# Designing a minibinder for a Complex 1 LYR protein domain

The target is a Complex 1 LYR protein domain-containing protein from Opisthokonta.

Target sequence: MSDHRRRVLDLYKRLQYMGREYPGGPDKFRQRCYNAFKRQSTETDPEKIEKAIGLGEYVVKEIEALYSLRKYRAMKRRYYDEK

Starting binder sequence: MSKEEQFKEEYSYFEKRIEIVKRIFEAAGKEDEEDVKNYFRKAKDYKKQFEEAKTDEEYKKVLKLLEELQKEADDLLFKLLSSLSNQ

None of these binders was made or tested, so all structures and binding outcomes are computed predictions.

## Helix 1 along the target's surface

Step 1. Would R to D at position 23, in the binder's helix 1, be a gain or a loss for predicted binding?

Result: A large loss. In the starting design, binder R23 forms a salt bridge with target E62. With D23, the binder cannot be placed reliably on the target. A likely cause is that an attractive pair of charges becomes a repulsive one. The starting design remains the incumbent, the best design so far and the basis for each comparison.

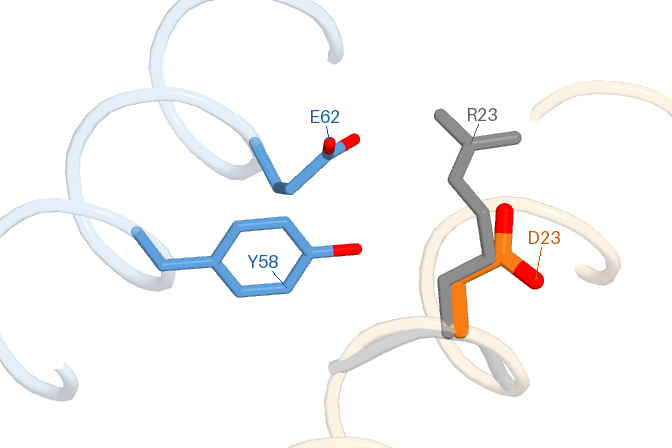
R to D at position 23 beside target Y58 and E62, with the old side chain in gray, the new one in orange and target residues in blue. The close-ups each come from a single predicted structure, whose polar contacts are dashed; the description keeps to bonds found in a majority of the models.

Step 2. Is Y to H at position 13, also in helix 1, predicted to strengthen or weaken binding?

Result: It is predicted to weaken it greatly. Binder Y13 rests against target L69, R70 and R73, whereas the H13 variant has no dependable binding arrangement. Histidine's smaller, more polar ring may cover the leucine and the arginines' hydrocarbon stems less well. Y13 stays.

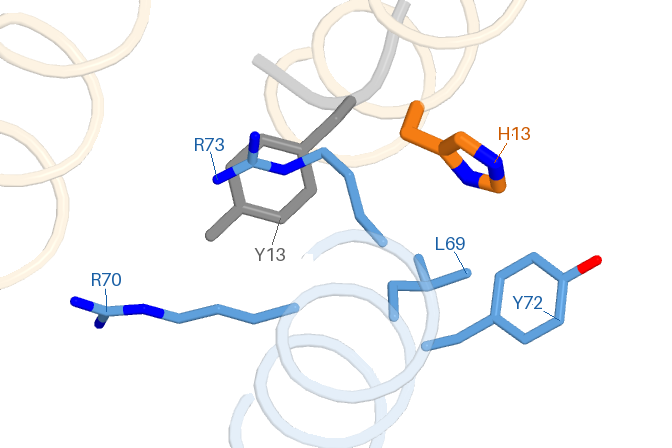
Y to H at position 13, with target L69, R70, Y72 and R73.

Step 3. Gain, loss or no change in modelled binding from R to Q at position 23?

Result: Loss, by a wide margin. Again, the binder's placement becomes uncertain. Neutral glutamine can neither repel target E62 nor form a salt bridge with it, which suggests that losing the positive charge is costly in itself. The incumbent keeps R23.

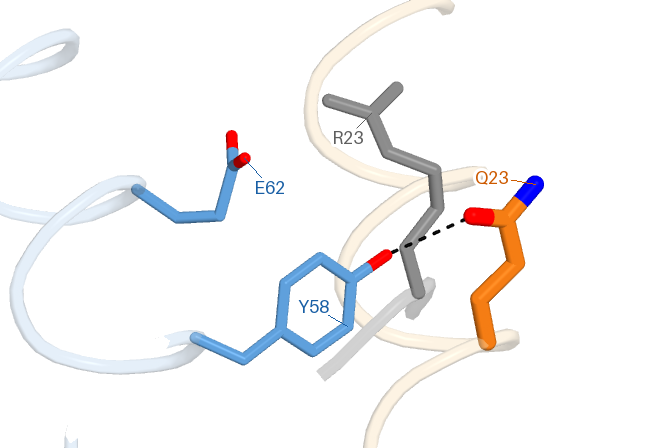
R to Q at position 23, with target Y58 and E62.

## The binding faces of helices 1 and 3

Step 4. Does predicted binding rise after Q to D at position 70, in the binder's helix 3?

Result: Yes, it rises. Binder Q70 only grazes target R70, and D70 makes no consistent contact. Elsewhere, binder I20 gains contact with target A65, while binder M1 and F14 lose theirs with target Y80 and R73, respectively. A negative charge might suit this arginine-rich region, but the contacts do not explain the gain. D70 joins the incumbent.

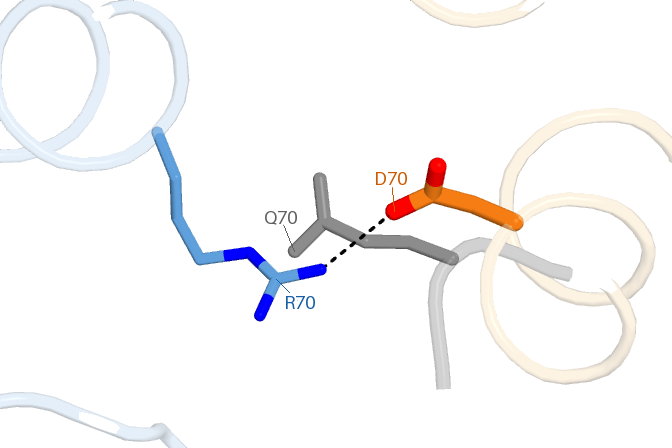
Q to D at position 70, with target R70.

Step 5. What does K to W at position 16, in helix 1, do to computed affinity?

Result: It lowers it sharply. Binder K16 lies against target L69, but with W16 no trustworthy model of the complex emerges. Although tryptophan can pair well with leucine, its rigid bulk may not fit where a flexible lysine does, and the lost charge could also matter. K16 is retained.

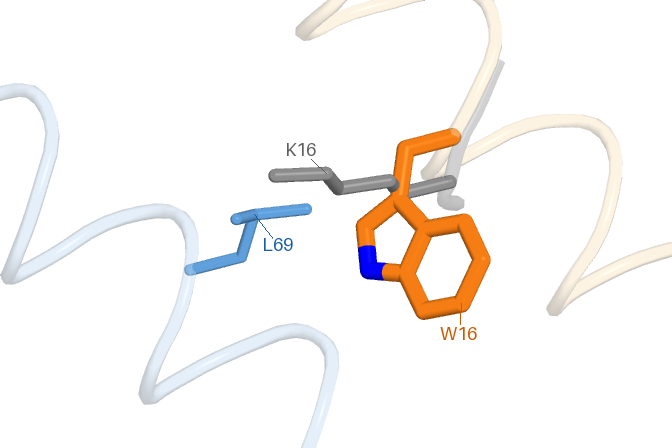
K to W at position 16, with target L69.

Step 6. Would passing over S to F at position 85, at the end of helix 3, mean missing a better binder?

Result: Yes, it is predicted to bind better. Binder S85 merely brushes target R39, whereas F85 nestles among target V8, L11, F37, I53 and G56. The ring appears to fill a hydrophobic pocket that small, polar serine cannot. Binder E9, F78 and L81 also gain packing against target K76, C33 and V59, respectively. F85 is carried forward with D70.

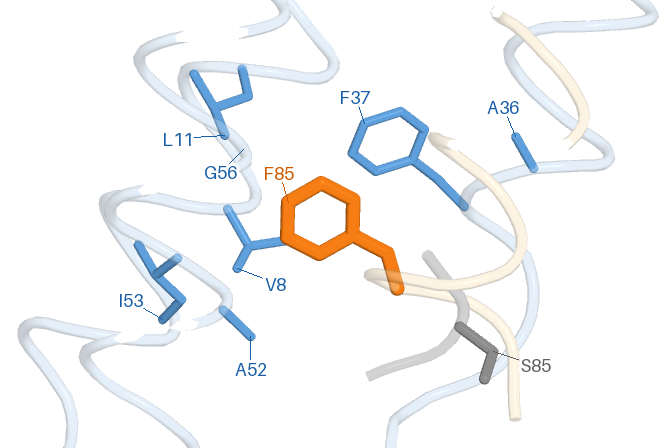
S to F at position 85, with target V8, L11, A36, F37, A52, I53 and G56.

Step 7. Would R to G at position 17, in helix 1, be a gain or a loss for predicted binding?

Result: A gain. Binder R17 leans on target L66 and hydrogen-bonds to its backbone, but also sits near the positive charge of target R70. G17 has only faint contact with target L66 and L69. Relief from repulsion may outweigh both the lost contacts and glycine's usual cost to a helix.

Neighbours adjust too: binder Q6 and E9 gain contacts with target Y80, binder E10 trades its salt bridge with target R73 for packing, and binder Y13 loses its packing against target R70. G17 joins D70 and F85 in the incumbent.

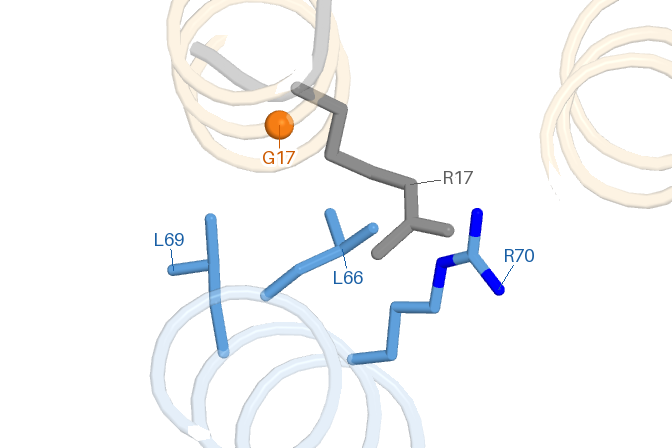
R to G at position 17, with target L66, L69 and R70.

## The end of helix 3 and the tail

Step 8. Is L to W at position 81, in helix 3, predicted to strengthen or weaken binding?

Result: It is predicted to weaken it. Binder L81 sits against target I63, while W81 reaches target L11, L15, G56 and V60. Despite some added packing nearby, binder D74 loses its hydrogen bond to target Y22, binder D75 its salt bridge with target R32, and binder F78 its contact with target C33. The larger ring probably shifts how the helix sits. L81 stays.

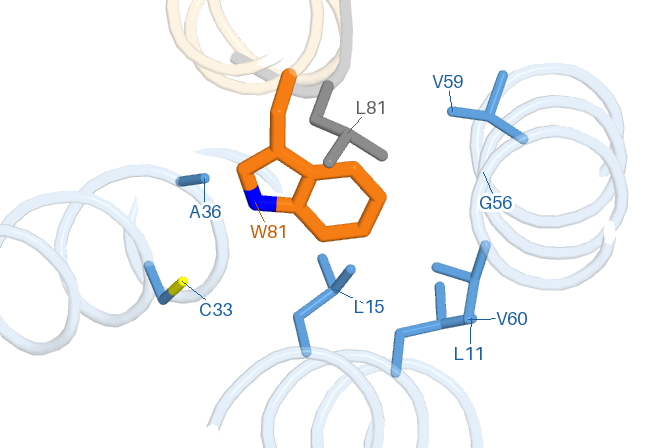
L to W at position 81, with target residues including L11, L15, G56 and V60.

Step 9. Gain, loss or no change in modelled binding from Q to N at position 87, the binder's last residue?

Result: Essentially no change. Binder Q87 skims the target loop from R39 to T42, and N87 forms a backbone-to-backbone hydrogen bond with target T42. Such a bond may add little at a flexible chain end, where water competes for it. The incumbent keeps Q87.

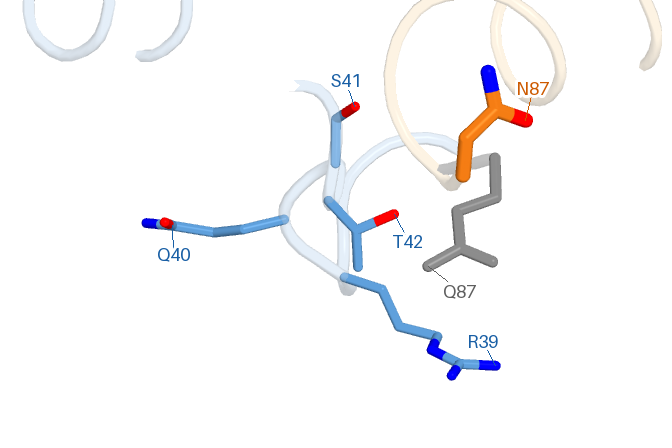
Q to N at position 87, with target R39, Q40, S41 and T42.

Step 10. Does predicted binding rise after N to Y at position 86, in the binder's tail?

Result: No, it falls. Binder N86 hydrogen-bonds to the backbone of target N35 and R39 and rests against target A36 and R39. Y86 keeps only the packing against R39. Binder S82 and F85 also lose contact with target A36 and G56, respectively. A compact amide seems better suited to these backbone groups than a long aromatic side chain. N86 is retained.

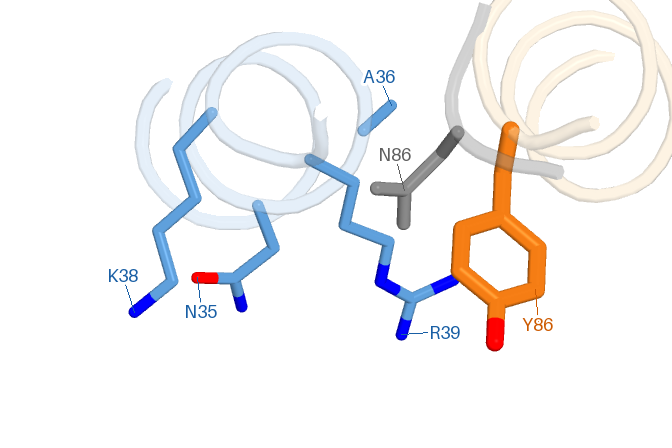
N to Y at position 86, with target N35, A36, K38 and R39.

## Helix 1 from target L55 to R73

Step 11. What does A to I at position 28, in helix 1, do to computed affinity?

Result: It lowers it. Binder A28 hardly reaches target L55, whereas I28 presses against target L55 and V59. Helix 3 gains some packing, but binder D74, D75 and F78 lose the same links to target Y22, R32 and C33 as in step 8. Extra bulk on one helix may therefore unsettle the other. A28 stays.

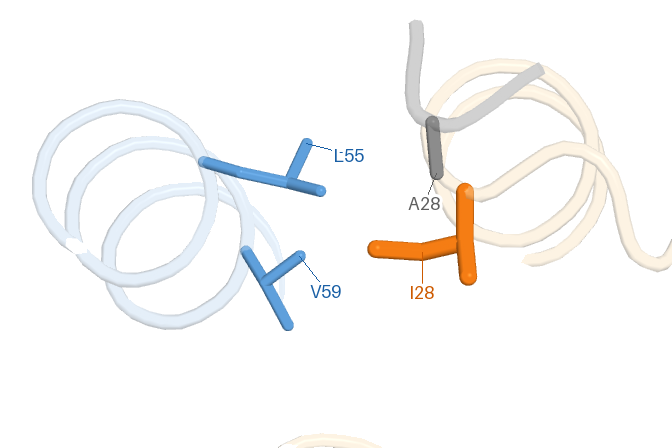
A to I at position 28, with target L55 and V59.

Step 12. Would passing over F to Y at position 14, in helix 1, mean missing a better binder?

Result: No, it is predicted to bind about the same. Both binder F14 and Y14 lie against target R73, and the added hydroxyl finds no new partner on the target. The incumbent keeps F14.

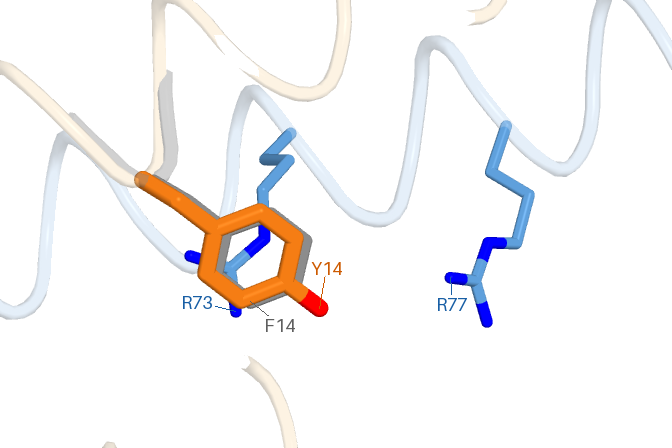
F to Y at position 14, with target R73 and R77.

Step 13. Would F to W at position 14 be a gain or a loss for predicted binding?

Result: Neither. Binder W14 meets target R73 as F14 does, and a new hydrogen bond from binder N86 to the backbone of target A36 brings no clear benefit. Each aromatic ring tried seems to offer the arginine an adequate surface. F14 remains.

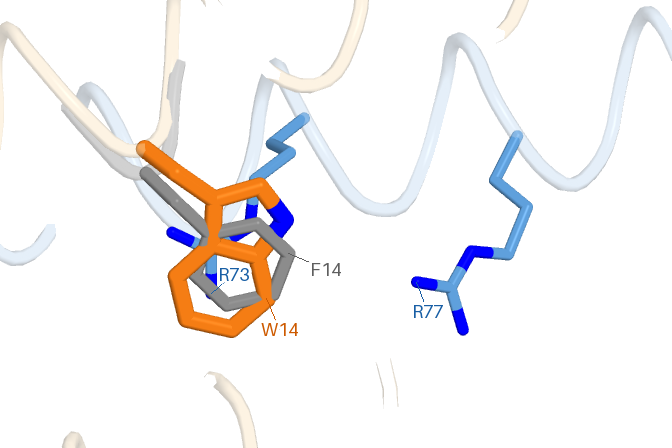
F to W at position 14, with target R73 and R77.

Step 14. Is R to K at position 23 predicted to strengthen or weaken binding?

Result: Neither; predicted binding stays about the same. Binder K23 lacks the salt bridge that R23 makes with target E62 and only lightly touches target Y58. Since aspartate and glutamine both fare badly in the starting design, positive charge here may matter more than a precise salt bridge. R23 stays.

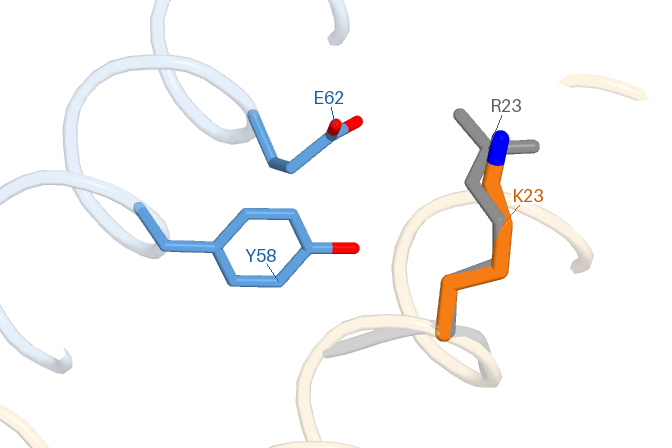
R to K at position 23, with target Y58 and E62.

## Helix 3 beside the target's arginines

Step 15. Gain, loss or no change in modelled binding from D to Q at position 70, which restores the starting residue?

Result: No appreciable change. In the current incumbent, binder D70 forms salt bridges with target R70 and R73. Q70 gives these up but preserves the packing and backbone hydrogen bond with target R70. Binder E10 regains its salt bridge with target R73, which may compensate. The advantage in step 4 thus seems to depend on the surrounding sequence. D70 is retained.

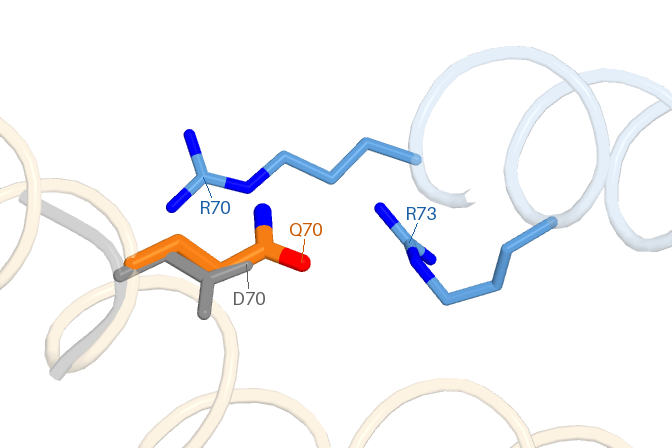
D to Q at position 70, with target R70 and R73.

Step 16. Does predicted binding rise after L to G at position 63, in helix 3?

Result: No, it stays roughly flat. Binder L63 makes only glancing contact with target R77, and G63 has no lasting contact, so there is apparently little to lose at the interface. The incumbent keeps L63.

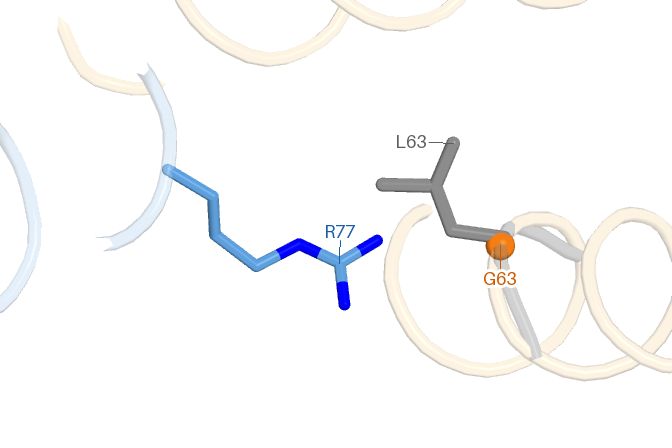
L to G at position 63, with target R77.

## The whole interface

The best design overall is the incumbent from step 7, which carries R to G at position 17, Q to D at position 70 and S to F at position 85. It is predicted to bind far better than the starting design, and its interface is modelled with confidence.

Final binder sequence: MSKEEQFKEEYSYFEKGIEIVKRIFEAAGKEDEEDVKNYFRKAKDYKKQFEEAKTDEEYKKVLKLLEELDKEADDLLFKLLSSLFNQ

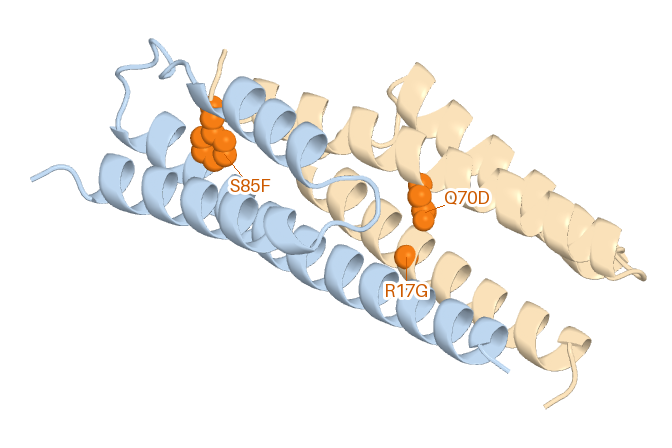
The whole final complex, with the target in pale blue, the binder in pale orange and the side chains that differ from the start as orange spheres.

On helix 3, the predictions favor a large hydrophobic side chain at binder position 85, where phenylalanine fills the pocket around target V8, L11 and F37. Binder L77, F78, L80, L81 and L84 extend this nonpolar face. Binder D74 and D75 pair with target R70 and R32, although neither is edited directly. Aspartate at binder position 70 helps in one setting and is dispensable in another. In the tail, the small amide of binder N86 suits the target's backbone.

On helix 1, the predictions favor tyrosine over histidine at position 13, lysine over tryptophan at 16, glycine over arginine at 17, and a positive charge at 23. Binder position 14 accepts F, Y or W, while positions 63 and 87 elsewhere tolerate the edits tried.

The predictions argue against removing the positive charge near target E62, bringing one close to target R70, or adding bulk at binder positions 16, 28, 81 and 86. At positions 28 and 81, a larger side chain touches more of the target yet lowers predicted binding, so new packing is best judged alongside the hydrogen bonds and salt bridges lost with it.